Q: The target is a secreted protein from Puccinia: MQFLGISKGSLVVSMYLIVACTANTPYFECSTYPYCVTKDISVSPMKYNFLWATPTLATDTWTCNGALLHACCVHPTGFLNARKHKRPLILDSNQFYNTFQCTEV

The starting binder is a nanobody, numbered sequentially along its chain: EVQLVESGGGLVQPGGSLRLSCTASGMIFSRRVMGWYRQAPGNQRELAATISRSGITGYADSVKGRFTISRDKNTVYLQMNSLKPEDTAVYYCHLDLLTDREPDSGYWGQGTQVTVSS

Co-folded model of the target and the binder:
Amino acid sequence: MQFLGISKGSLVVSMYLIVACTANTPYFECSTYPYCVTKDISVSPMKYNFLWATPTLATDTWTCNGALLHACCVHPTGFLNARKHKRPLILDSNQFYNTFQCTEV
Amino acid sequence: EVQLVESGGGLVQPGGSLRLSCTASGMIFSRRVMGWYRQAPGNQRELAATISRSGITGYADSVKGRFTISRDKNTVYLQMNSLKPEDTAVYYCHLDLLTDREPDSGYWGQGTQVTVSS
């Protein structure tokens, strides 16, 4: 596989910079309601734990810390209300995909 | 300052139709979700329909197939067909701002009464 090949130093530096940038600030687009989520697949139906998505300077663009999954929901989930009452928001997969029309992005 | 003005409510018989409109005045629609919420007496305000700046729509299950949300520049519309007595409520226009992602933030209209009764 020829690649890009290749001058040794240039390739290594380029790959390192790309990996470093993507590993530290994953962005996603969502023009509706963005969230960061964790997914618990050890139960059935699986459950999504909802967390705050951080806005960026770019239009409709959000970020999570690197371990969290990205969700975009057509309907608001009540996350802000849950946080005001100091409760976690946890949805099962039917609520995630059907009730609130969320997708992983 | 953003102001939201609703119109189009009224009294109709079951099976009838109404078209609500909401015009936003003031600066902006960038990065916004607009929507219609409704509140029957004694109940909490609930989502009926939303539309994003890019035109992505969402509907509560109770109204899906009967209501259609659309927008044209600074105005959002809710076409309500096949109305039922349980649709009776005050309908509120809502503009959700970038900084808050939930319906209890942003701007609300004053509400327009929809009554579906024989």

A: Nothing here comes from an assay; all structures and effects on binding are a model's predictions.

Q: Round 1 makes the binder substitution V33Y. Which way is affinity predicted to shift?

A: Downward. Neither the starting binder nor this version with a bulkier CDR1 side chain has a reliable pose on the target, so contacts cannot explain the drop. The starting sequence remains the template.

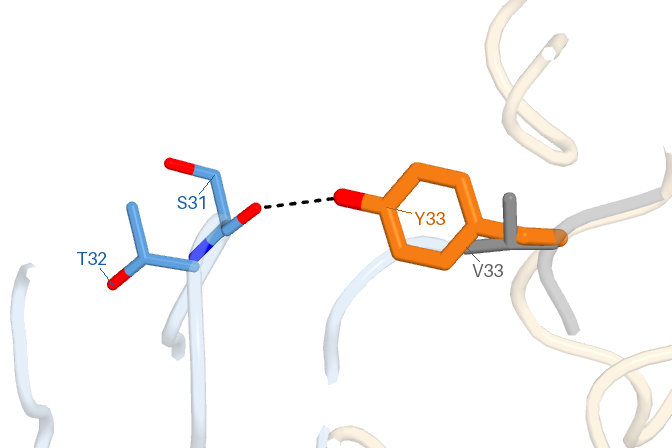
V33Y near target S31 and T32, with the binders overlaid, the old side chain gray, the new one orange and target residues blue. These views use one predicted model apiece and draw its polar contacts as dashes; some don't hold up in repeat predictions, and the text doesn't count them.

Q: Good or bad for predicted binding: D96I+R101F?

A: Bad. Two charged CDR3 residues become hydrophobic, but the binding mode stays uncertain, and neither substitution can be blamed alone. Both are dropped.

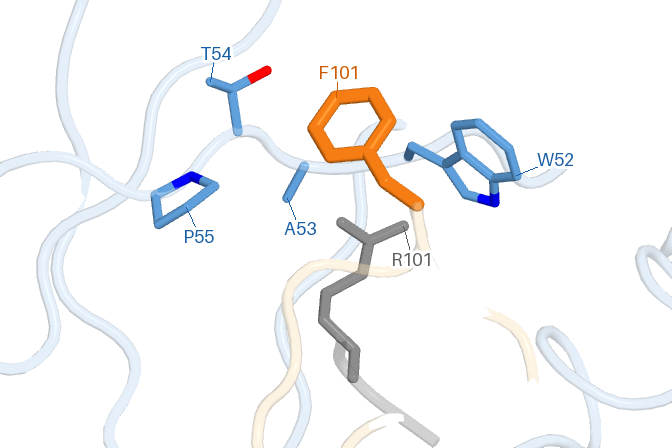
R101F in an overlay, with target W52, A53, T54 and P55.

Q: Give me a call on S52T+D104G: keep, cut or indifferent?

A: Cut; predicted binding worsens. CDR2 gains a methyl group and CDR3 loses an acid, with still no dependable placement to interpret.

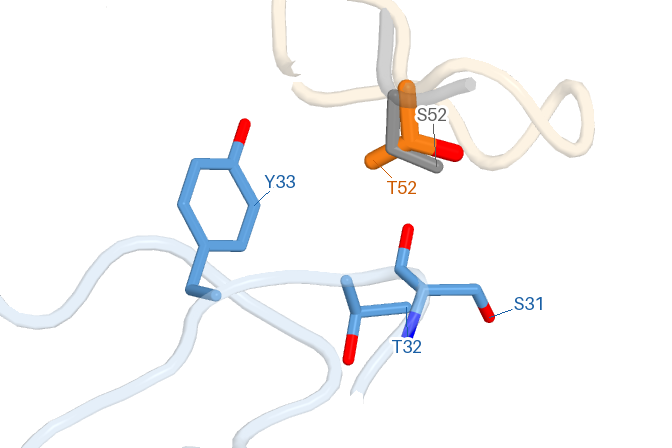
S52T in an overlay, with target S31, T32 and Y33.

Q: What does S52Q+S54H do to computed binding strength?

A: It decreases. Larger polar side chains at these CDR2 positions leave the pose unresolved, so the cause is unclear. The template is unchanged.

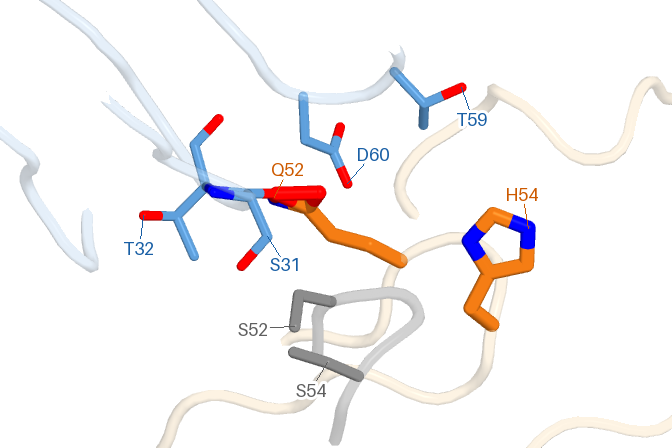
S52Q+S54H with target S31, T32, T59 and D60.

Q: Is the binder with T50V+S54R predicted to be weaker or stronger?

A: Stronger, and a credible pose appears. In CDR2, R54 forms a salt bridge with the target's E29 and rests against its S31, while V50 grazes the target's Y33 and V74. A long, positive side chain plausibly reaches an acid that serine could not, though the two substitutions share the credit. This becomes the template.

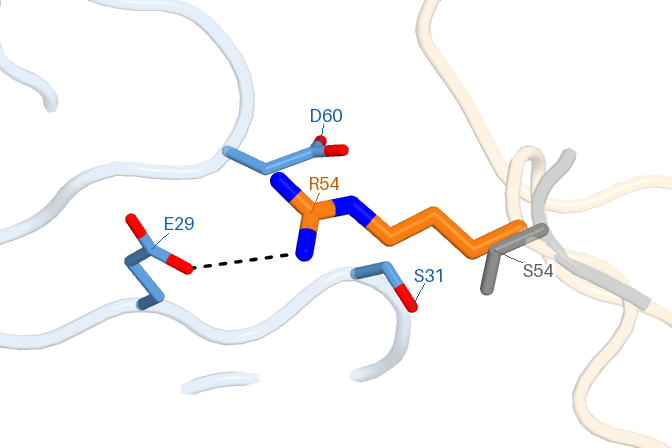
S54R with target E29, S31 and D60.

Q: After S52I, does predicted binding go down?

A: Yes, sharply. The template's S52 hydrogen-bonds to the target's S31 and nestles against its S31 and T32. Isoleucine has no hydroxyl and takes more room, and the model can no longer place the binder reliably. This spot probably needs a small polar residue, so serine stays.

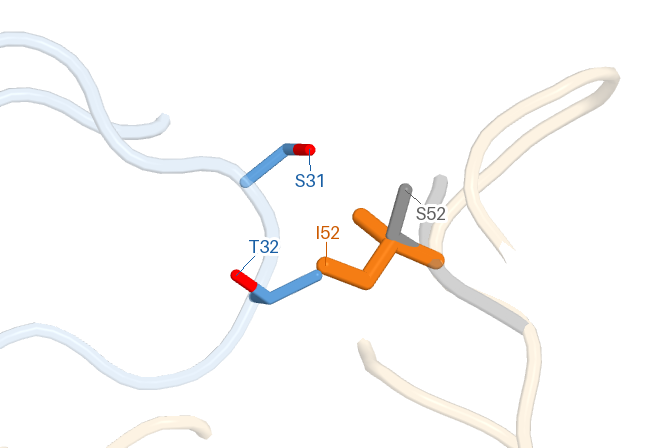
S52I laid onto the template's pose, with target S31 and T32.

Q: In which direction should R32Y+Y59P move affinity?

A: Upward, by the prediction, despite lost contacts. In CDR1, R32 has a hydrogen bond to the target's T32 backbone, a salt bridge with its D60 and packing on its W62; Y32 merely brushes its S31. In CDR2, position 59 skims the target's H75 before and after, with proline also near its Q101.

Elsewhere, binder R31 now lies against target P55, binder L98 meets target W62, and the binder's G58 backbone hydrogen-bonds to target H75, while binder S52 loses its packing on target T32. The gain may come from the loops settling differently, but neither substitution is isolated. Both enter the template.

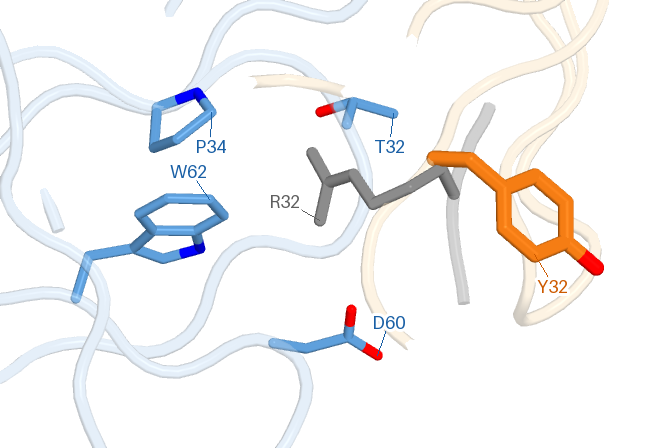
R32Y with target T32, P34, D60 and W62.

Q: Is D96F expected to be good or bad for binding?

A: Good. In CDR3, D96 hydrogen-bonds to the target's Y33 and lies against it. Phenylalanine gives up that bond but packs on both Y33 and L80 of the target. Binder L98 also gains contact with target T32, and binder R101 with target W52. An aromatic ring likely suits this nonpolar patch better than a charge does. The isoleucine of round 2 came with another substitution and no trustworthy pose, so it says little about that preference. F96 is carried forward.

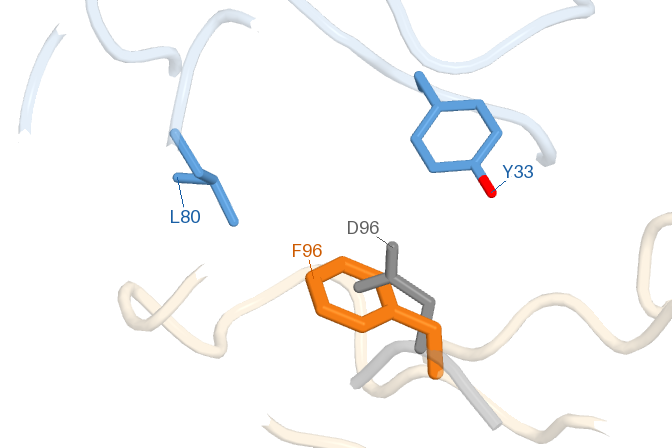
D96F with target Y33 and L80.

Q: Keep, cut or indifferent: L97D?

A: Keep; modelled binding improves. Neither leucine nor aspartate at this CDR3 position touches the target consistently, and binder P103 even loses its packing on target N81. The contacts do not explain the gain, but D97 joins the template.

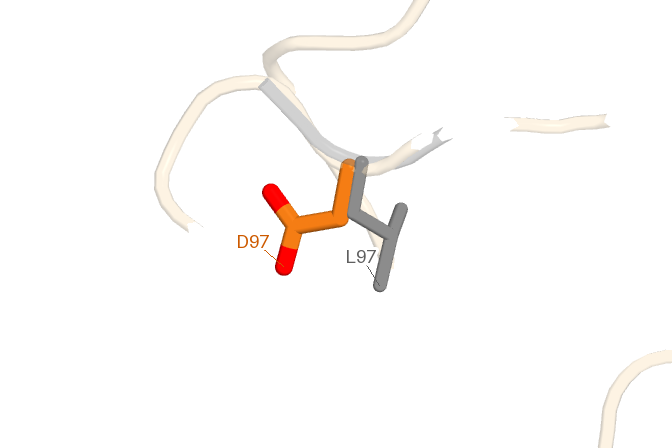
L97D, with no target residue near enough to draw.

Q: How does R31L+E102L affect predicted binding strength?

A: It falls steeply, and the pose becomes unreliable. R31 in CDR1 packs on the target's P55 and W62 and hydrogen-bonds to the backbone of its T56, A58 and T61. Leucine's side chain cannot donate such bonds. E102 in CDR3 only grazes target L80, so losing R31 is the likelier cause, though the pair cannot be separated. Neither is kept.

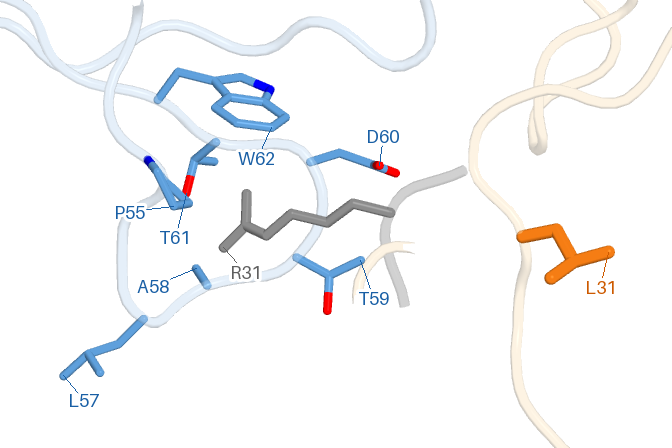
R31L laid onto the template's pose, with the target loop including P55, A58, T61 and W62.

Q: Weaker or stronger in the model: V50Q+R101H?

A: Much weaker, with no convincing placement. In the template, V50 sits against target V74, and R101 against target W52. Glutamine brings a polar group to a hydrophobic contact, while histidine lacks arginine's reach and dependable positive charge, both useful beside a tryptophan ring. Either or both could be responsible, and the template stands.

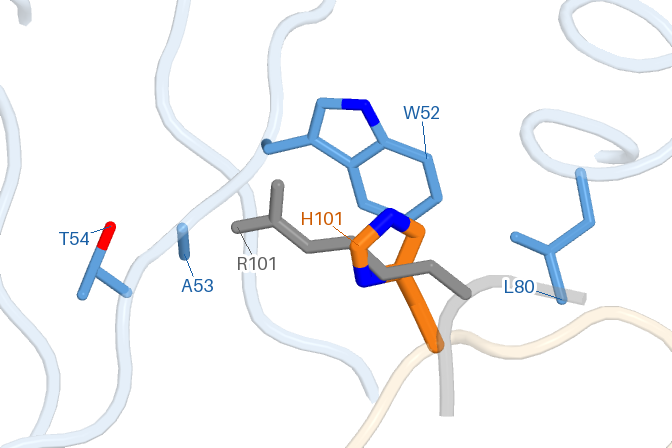
R101H laid onto the template's pose, with target W52, A53, T54 and L80.

Q: Does R53N+E102F lower the expected binding?

A: Yes, by a lot, and confidence in the pose is lost. R53 in CDR2 forms a salt bridge with target D60, which neutral asparagine cannot replace. Yet this round and round 10 both put a hydrophobic residue at binder position 102, so E102 may matter more than its light touch on target L80 suggests. Both substitutions are discarded.

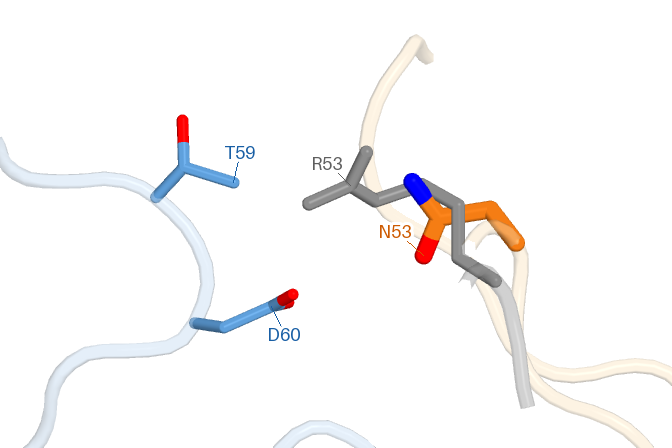
R53N with target T59 and D60.

Q: Which way is D100W predicted to shift affinity?

A: Downward. D100 in CDR3 only brushes target L80, and tryptophan, for all its size, just skims the target's W52 and L80. It may leave a large nonpolar ring exposed without gaining real packing. Aspartate stays.

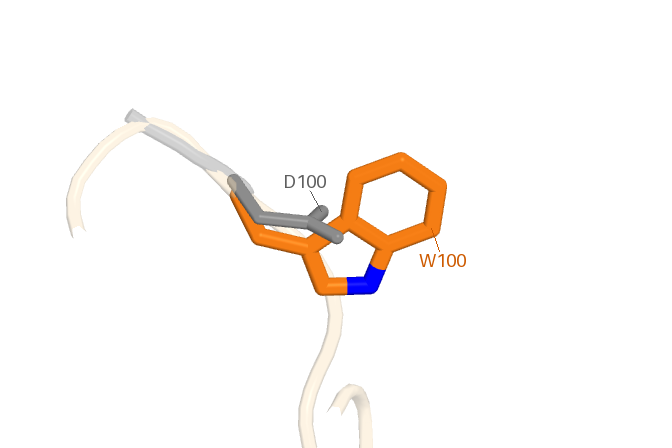
D100W, with no target residue near enough to draw.

Q: Good or bad for computed binding: T99S?

A: Bad. T99 in CDR3 fits against the target's P55 and W62, whereas serine hardly reaches them. The hydroxyl survives the swap, so threonine's methyl group probably supplies the useful contact with those rings. The template keeps T99.

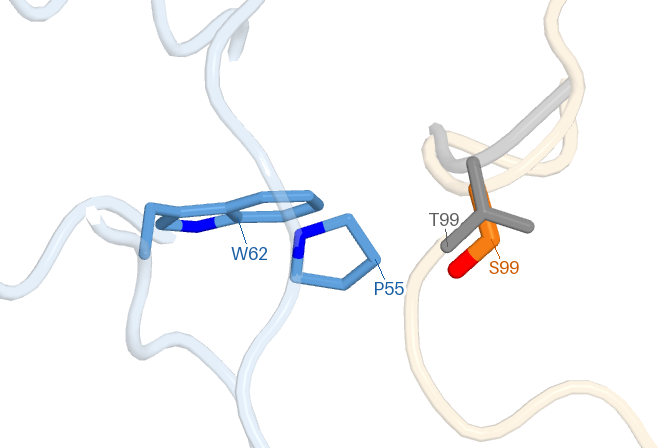
T99S with target P55 and W62.

Q: What is the call on T57G: keep, cut or indifferent?

A: Indifferent; predicted binding is about level. Either residue at this CDR2 position makes only glancing contact with target V74. The binder's G58 backbone loses its hydrogen bond to target H75, at no clear net cost. With nothing gained, T57 remains.

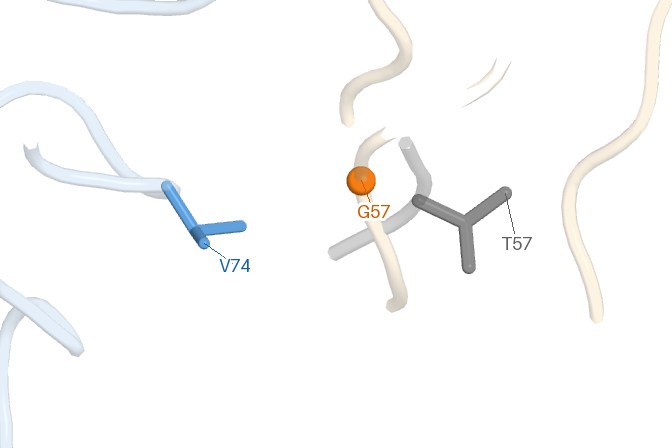
T57G with target V74.

Q: What impact is S52Y+R54H expected to have on binding strength?

A: A large decrease, leaving no reliable pose. The template's S52 hydrogen-bonds to target S31, while its R54 forms salt bridges with the target's E29 and D60 and packs against its S31 and D60. Tyrosine likely crowds serine's place, and the shorter, mostly neutral histidine is a poor partner for the acids. That fits the drop with S52I, though the blame here cannot be divided. The pair is rejected.

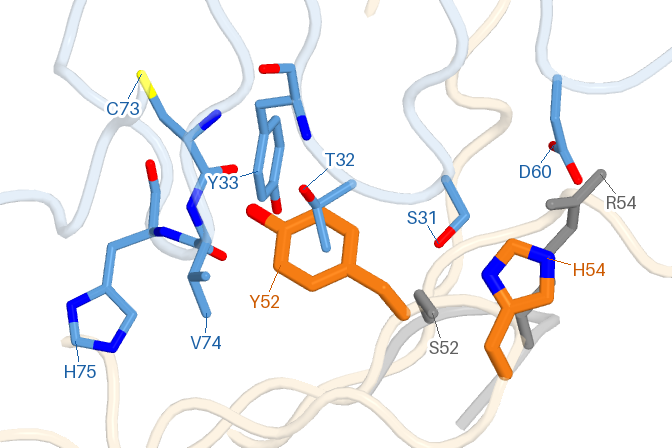
S52Y+R54H laid onto the template's pose, with target residues including S31, T32, Y33 and D60.

Q: Which design comes out best overall?

A: The template from round 9, carrying R32Y+T50V+S54R+Y59P+D96F+L97D. It is predicted to bind far better than the start, with a confidently modelled interface.

Its sequence is: EVQLVESGGGLVQPGGSLRLSCTASGMIFSRYVMGWYRQAPGNQRELAAVISRRGITGPADSVKGRFTISRDKNTVYLQMNSLKPEDTAVYYCHLFDLTDREPDSGYWGQGTQVTVSS

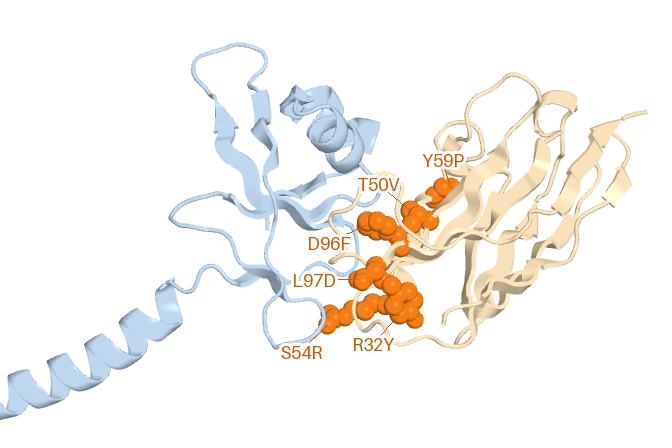
The final complex, with the target pale blue, the binder pale orange and side chains that differ from the start as orange spheres.

Q: What does this target want from a binder?

A: The predictions favor long, positive side chains at binder positions 53 and 54, facing the target's D60 and E29, next to a small, hydrogen-bonding S52 at target S31. They also favor arginine at 31, which bonds to the backbone of the target loop between P55 and W62. Support for the individual arginines comes from contacts and paired substitutions, so it is less direct.

For packing, they favor an aromatic F96 against the target's Y33 and L80, and T99 with its methyl group against the target's P55 and W62. Binder L98 lies on the target's T32, Y33 and W62, binder V50 on target V74, and binder R101 on target W52. Around these, binder V33 meets target Y33, and binder I56 meets target T32. The binder's framework L47 and its G58 and P59 backbone hold target H75, while its P103 and D104 engage target K84, the latter through a salt bridge. Aspartate is preferred over leucine at binder position 97, for reasons the contacts do not show.

The predictions argue against bulk at binder position 52, trimming T99 to serine and placing tryptophan at 100. More tentatively, they discourage replacing the interface arginines, making position 50 polar or making position 102 hydrophobic.